# Substitutions in a minibinder against a Fusobacterium GIY-YIG protein

The target is a GIY-YIG domain-containing protein from Fusobacterium.

Target sequence: MKYYVYFLRCEDDSIYIGISRNVEKRFQEHLEKKGAKYTKSHPVTKILFSMACESKSEALKLEYFFKSWTKKQKEKFLQKASEEWGRSLYQRKKWEAKEERKKYKKRIDRFSIL

Starting minibinder: MSLDELGELVLEKLVRNKEIPKEDAEKILEEAKRRGISAFTALAVNPKKYGVNPDKLREFVQEVLDQ

The two are predicted to dock like this:
């Protein structure tokens, strides 16, 4: 069962990071102030980013990794990641598997020469 | 930048800075591909599994993002 790590924008410009099996449903819970304690006092405005993990355990570890970052570091990551976010979620998984394999092969060859 | 590109650039920094040998970076890429995840995700979830210092990992990720 896949879990997702997700980033939310709050009205005070802060970033909330969480995990869920269904990011859209969880976002609605946050909007209704039924989510986390933080988002009850810091209303959410939109989903900034999400990524799939193989398990809840991996999602928790990745969440911890991201939470160790400063806000500036999170913003830089979101700026770079958002270049790929514009694709629909439907197409993203199918396209990423194909395109990322091509990029991996190319970079592996270049990397091995180093 | 994709997560795959991020992972590959981070591995390059790890090798160039002698944090891991080239062959270990290649094994991480192959394992990540087999698992259907990016090398970034594999490293971020469990860097010690691959002999990667977690503090160096965070440092190099941020260096790549600053480029």
């Amino acid at each position: 069962m896949k879990y997702y790590v997700y980033f939310l924008r709050c009205e005070d410009d802060s970033i909330y990071i969480g995990i869920s099996r269904n990011v859209e449903k969880r976002f609605q819970e946050h909007l209704e102030k039924k989510g986390a304690k933080y988002t009850k006092s810091h209303p959410v405005t939109k989903i900034l980013f999400s990524m799939a993990c193989e398990s809840k355990s991996e999602a928790l570890k990745l969440e911890y990794f991201f939470k160790s970052w400063t806000k500036k570091q999170k913003e830089k990551f979101l700026q770079k990641a958002s270049e790929e976010w514009g694709r629909s979620l439907y197409q993203r998984k199918k396209w990423e598997a194909k395109e990322e394999r091509k990029k991996y092969k190319k970079r592996i060859d270049r990397f091995s020469i180093l | 930048m994709s997560l795959d590109e991020l992972g590959e650039l981070v591995l390059e920094k790890l090798v160039r800075n002698k944090e891991i040998p080239k062959e270990d970076a290649e094994k991480i890429l192959e394992e990540a591909k087999r698992r259907g995840i990016s090398a970034f995700t594999a490293l971020a979830v469990n860097p010690k599994k691959y002999g990667v210092n977690p503090d160096k990992l965070r440092e190099f990720v941020q260096e790549v993002l600053d480029q």

All structures and binding outcomes described here are computed predictions, and none comes from an experiment.

## Helices 3 and 4 against the target's aromatic face

The first mutant, K33Y+A44E, is predicted to weaken binding greatly. In the starting design, which serves as the baseline, binder K33 on helix 2 has no lasting partner, while A44 on helix 3 rests against target F65. The mutant cannot be placed reliably on the target. Forcing a carboxylate against an aromatic ring is a plausible cause, though the substitutions are not tested separately.

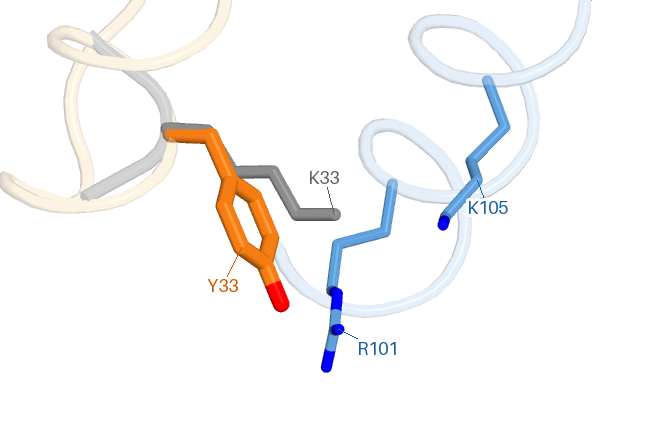
K33Y laid onto the baseline pose, with the old side chain in gray, the new one in orange and target R101 and K105 in blue. Only one of the repeated predictions is pictured each time, with dashes for its possible hydrogen bonds; the text goes by what most predictions agree on, which may be fewer bonds.

With L11A+L65N, the modelled interface deteriorates. Binder L65 on helix 4 lies against target W69, F77 and K80, whereas asparagine only grazes W69, K76 and F77. Binder position 11 goes from no regular contact to a faint one with target F111. Lost hydrophobic cover over the rings near position 65 is the likelier explanation.

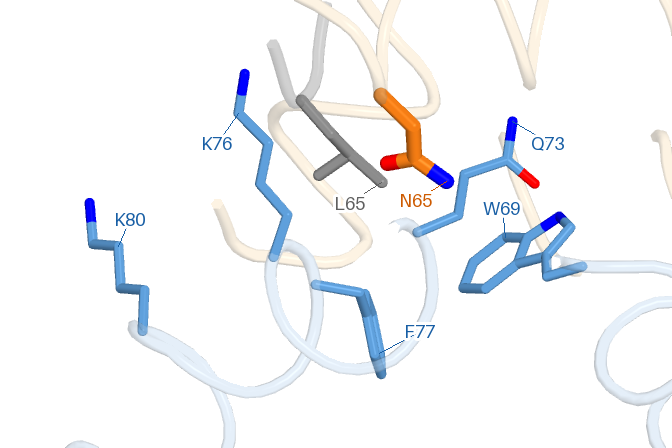
L65N among target W69, Q73, K76, F77 and K80.

Predicted binding falls sharply for A25L+L57I+R58E+D66R. In the baseline, binder A25 meets target F111, and along helix 4, L57 meets target F65, R58 meets W69 and D66 brushes K76. The mutant has no dependable bound arrangement, so its contacts cannot be read. The charge reversals are suspects, since arginine suits a tryptophan ring better than glutamate does, and aspartate suits a nearby lysine better than arginine does.

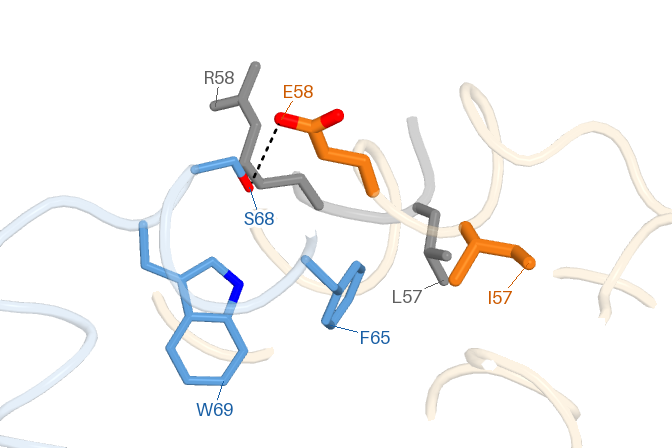
R58E and L57I beside target F65, S68 and W69.

E5Q+A44W also brings a large predicted loss. Binder E5 had only skimmed target K103, whereas A44 sat directly against target F65, and the mutant's placement is again uncertain. Tryptophan may simply be too large for a space that accommodates alanine.

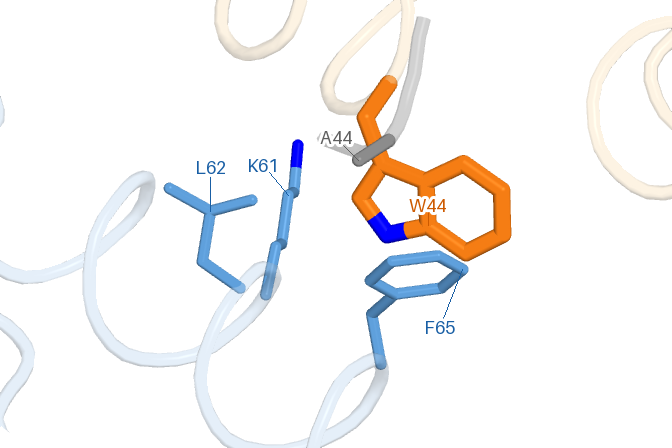
A44W with target K61, L62 and F65.

Under L57P+V61L, the modelled interface deteriorates severely. Binder position 57 loses target F65, although L61 reaches that ring while keeping valine's contact with W69, and binder L65 adds target K76. Proline lacks a backbone amide hydrogen and probably disturbs helix 4, which could mask any benefit from the leucine.

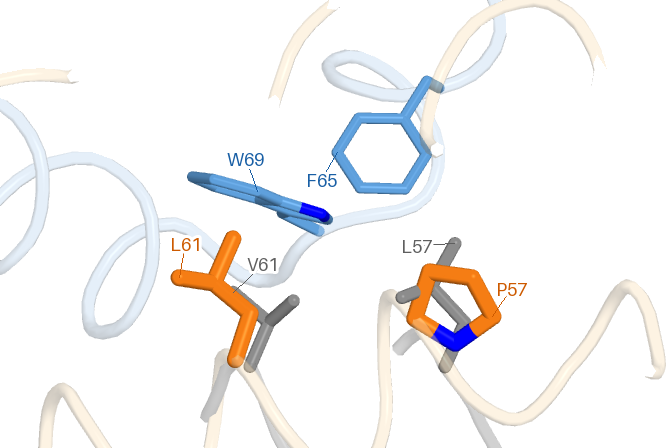
V61L and L57P facing target F65 and W69.

## The charged flanks and the end of helix 4

E12F+R35Y+I37N+Q62I is expected to weaken binding. The binder shifts, with F12 now lying against target R110 and L114, N37 grazing E58, and I62 adding W69 to the existing Q73 contact. However, binder R35 on helix 2 had formed salt bridges with target E54 and E58, and tyrosine finds no partner. Losing that charge pairing may outweigh the added packing.

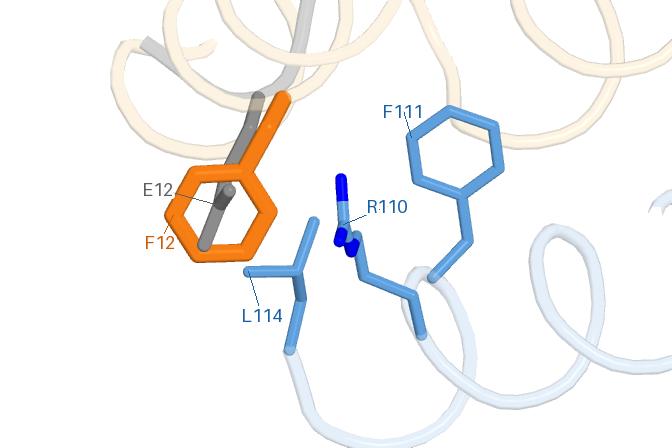
E12F near target R110, F111 and L114.

For E8D+L65E, predicted binding is much weaker. Binder D8 keeps glutamate's salt bridge to target R107 and adds one to R110, so suspicion falls on position 65. There, glutamate lies against target K76 and F77 but gives up W69 and K80. Like asparagine before it, it seems too polar to replace leucine on this surface.

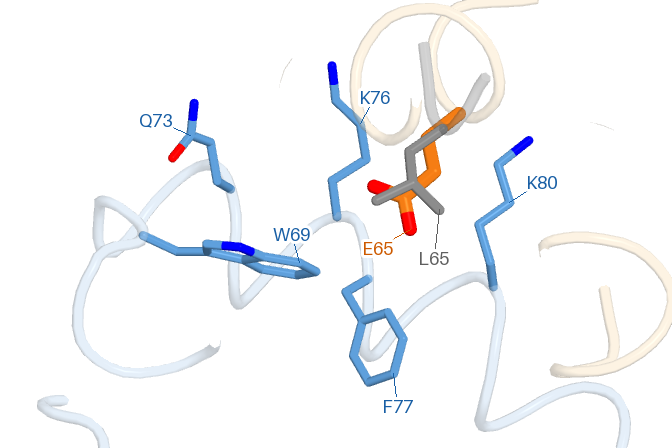
L65E with target W69, Q73, K76, F77 and K80.

L9K+I37V leaves predicted binding about the same. Neither binder position 9 on helix 1 nor loop position 37 holds a persistent target contact before or after. The binder settles somewhat differently without evident benefit, and the baseline stays.

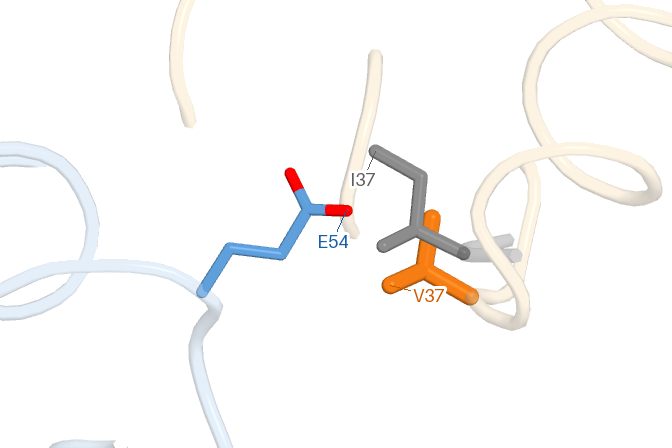
I37V shown with target E54.

V10T+Q62M likewise makes little difference to predicted binding. Binder position 10 stays out of contact, while M62 retains glutamine's partner, target Q73, and adds W69. Binder L65 also gains target K76 and a backbone hydrogen bond to K80. Extra contacts evidently do not guarantee a better design, and neither substitution is kept.

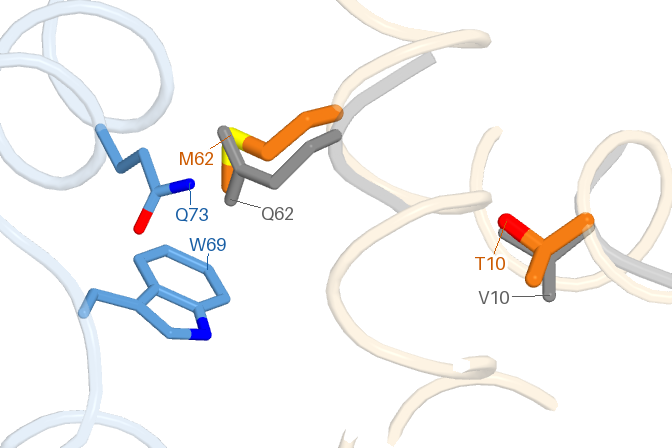
Q62M and V10T with target W69 and Q73.

## The core around target M51, F65 and W69

With E31R+V61I, the modelled interface improves. Binder V61 touched target W69, and the slightly larger isoleucine spans both F65 and W69, plausibly filling the space beside the rings more completely. Binder position 31 has no regular partner in either form, though a positive charge may suit the acidic patch around target E54.

The binder also moves: K22, E26 and L65 pick up target S112, I108 and K76, respectively, while F40 leaves target F65. Credit cannot be assigned to either substitution alone, and both enter the new baseline.

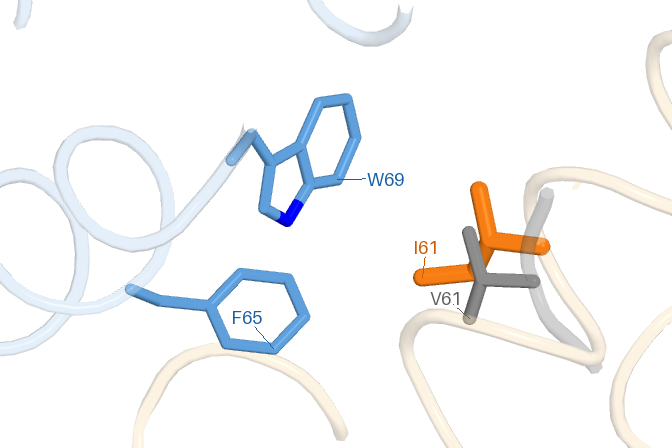
V61I next to target F65 and W69.

Against this baseline, R34K+F40L+N53D+R58F is predicted to weaken binding. Binder F40 on helix 3 had nestled against target F66 and F77, and leucine holds neither. Binder F58 extends from target W69 to Q73 and K76, while positions 34 and 53 remain unengaged. As the binder shifts, its L3 and L6 also leave target F77, with L3 moving to E58 and L62. The loss of packing around F77 probably matters most.

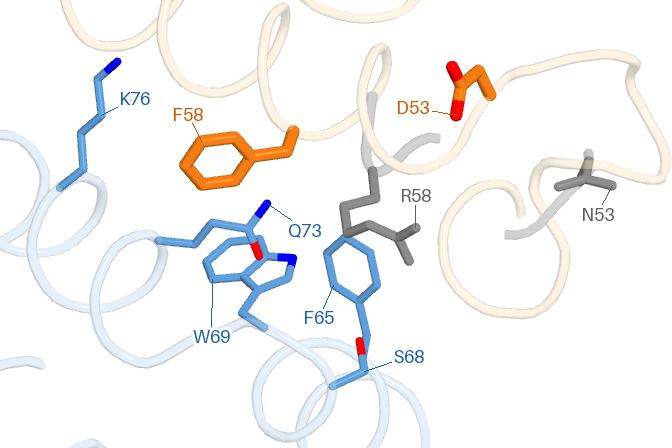
R58F and N53D with target F65, S68, W69, Q73 and K76.

The modelled interface deteriorates with V15I+T41V. Binder V41 keeps threonine's contact with target M51 and adds L62, while position 15 loses a glancing contact with target L114 and binder K22 parts from target S112. These small changes do not clearly explain the result.

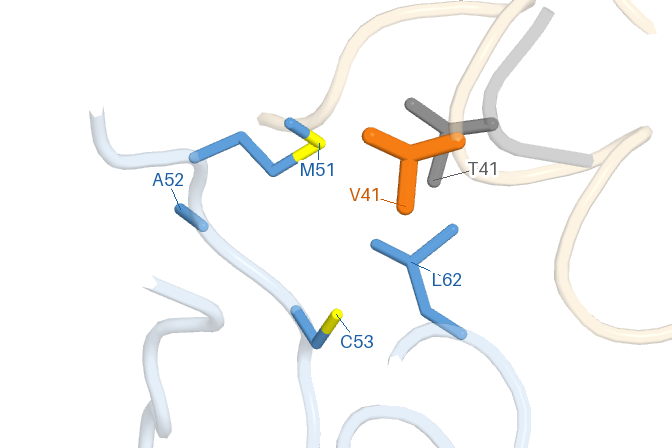
T41V beside target M51, A52, C53 and L62.

## Helix 1, the loops and their neighbors

E5K+L6I+L11M+N46H is predicted to strengthen binding. On helix 1, binder L6 had met target F77, and isoleucine reaches K80 and A81 as well. In the loop after helix 3, binder H46 leans on target K61, where asparagine had no partner. Position 5 stays free, and position 11 gives up a faint contact with target F111.

In the adjusted pose, binder R35 makes a backbone hydrogen bond with target K2, I37 meets target A52, and M1 trades its backbone hydrogen bond to target K80 for packing. Binder E26 and T41 release target I108 and M51. Broader packing at positions 6 and 46 may explain the gain, though neither is isolated. All four substitutions join the baseline.

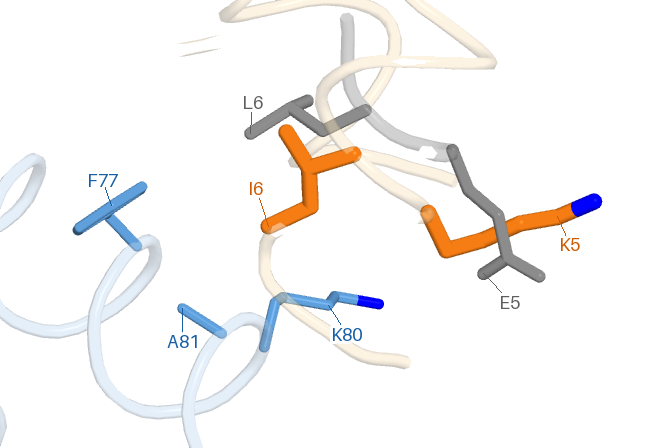
L6I and E5K with target F77, K80 and A81.

Adding K33R+Q62M weakens predicted binding. Binder position 33 remains out of contact, and M62 again adds target W69 to Q73. Binder L57 and R58 gain target F65 and W69, but I6 loses target F77 and K80. Since Q62M was tolerated in an earlier mutant, the cost may come from K33R or from the new background, where helix 4 seems to gain at the expense of helix 1.

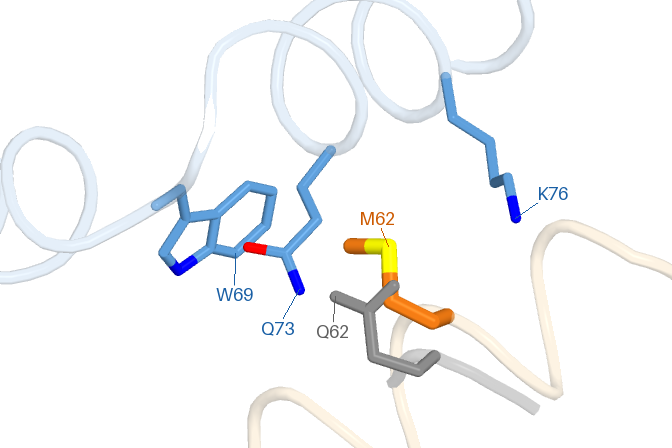
Q62M near target W69, Q73 and K76.

The modelled interface deteriorates greatly with R31D+I37R+A44E+R58L. Binder R31 by now forms a salt bridge with target E54, which aspartate loses. Binder R37 pairs with target E54 and E58 but abandons A52 and C53, position 58 moves from target F65 to W69, and I6 slips off target F77 and K80. Binder E44 stays against target F65, so a charge pressed onto that ring is again a likely contributor.

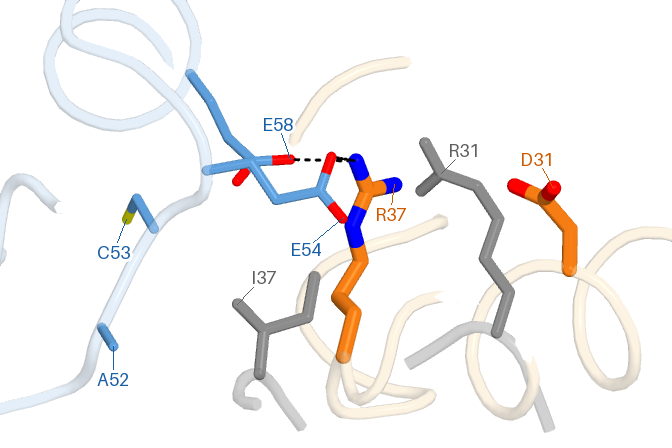
I37R and R31D with target A52, C53, E54 and E58.

M1Y+A44F+L65Q+Q67K is expected to bind far more weakly than the baseline. Binder F44 touches target L62 as well as F65, and the binder shifts, taking I6 away from target F77, K80 and A81. Binder Q65 hydrogen-bonds to the backbone of target F77 but loses W69 and K76. At the binder's ends, Y1 merely brushes target E84 instead of holding K80 and E83, and position 67 loses its backbone hydrogen bond to K80. Bulk at 44 and polarity at 65 both echo earlier losses, although their shares are unknown.

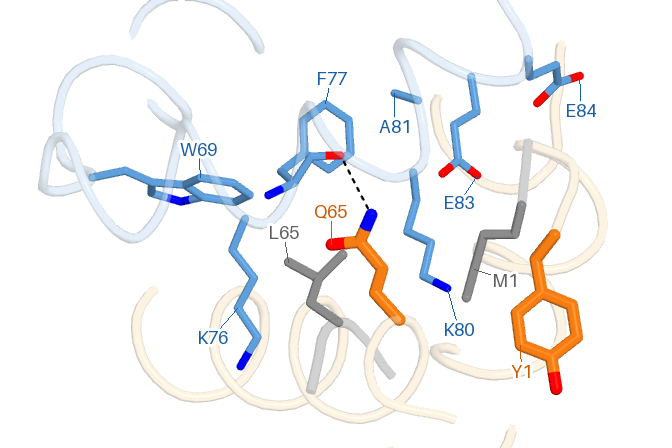
L65Q and M1Y with target W69, K76, F77, K80, E83 and E84.

## The interface as a whole

The best design carries E5K+L6I+L11M+E31R+N46H+V61I. It is predicted to bind far better than the starting design, and its interface is modelled with confidence.

Final sequence: MSLDKIGELVMEKLVRNKEIPKEDAEKILERAKRRGISAFTALAVHPKKYGVNPDKLREFIQEVLDQ

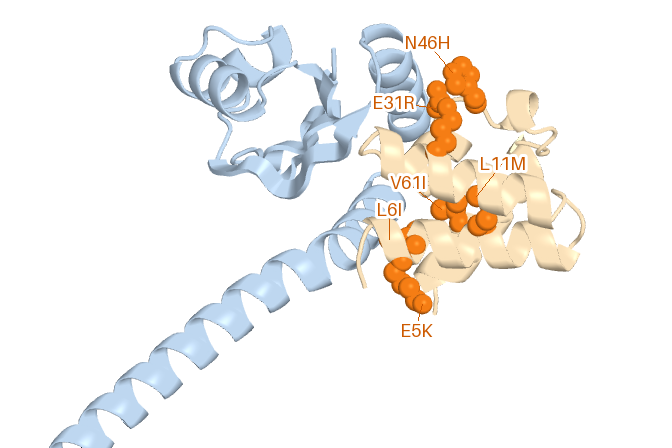
The final complex, with the target in pale blue, the binder in pale orange and side chains that differ from the start as orange spheres.

The predictions favor a binder that covers the target's aromatic face, formed by F65, F66, W69 and F77, with well-fitted hydrophobic side chains. Binder F40 supplies an aromatic ring, L3 and I6 gather around target F77, I61 spans target F65 and W69, and L65 links target W69 to F77. At the edges, the favored design has positive charge at binder 31 and 35 opposite target E54, nonpolar I37 along target A52 and C53, H46 beside target K61, and acidic D66 paired with target K76.

The predictions disfavor charge or bulk in place of binder A44, polar residues at 65, proline within helix 4, and loss of the ring at 40 or the arginines at 31, 35 and 58. Because every mutant combines substitutions, these preferences remain inferences, best supported at positions 44 and 65, where different replacements repeatedly accompany weaker predicted binding.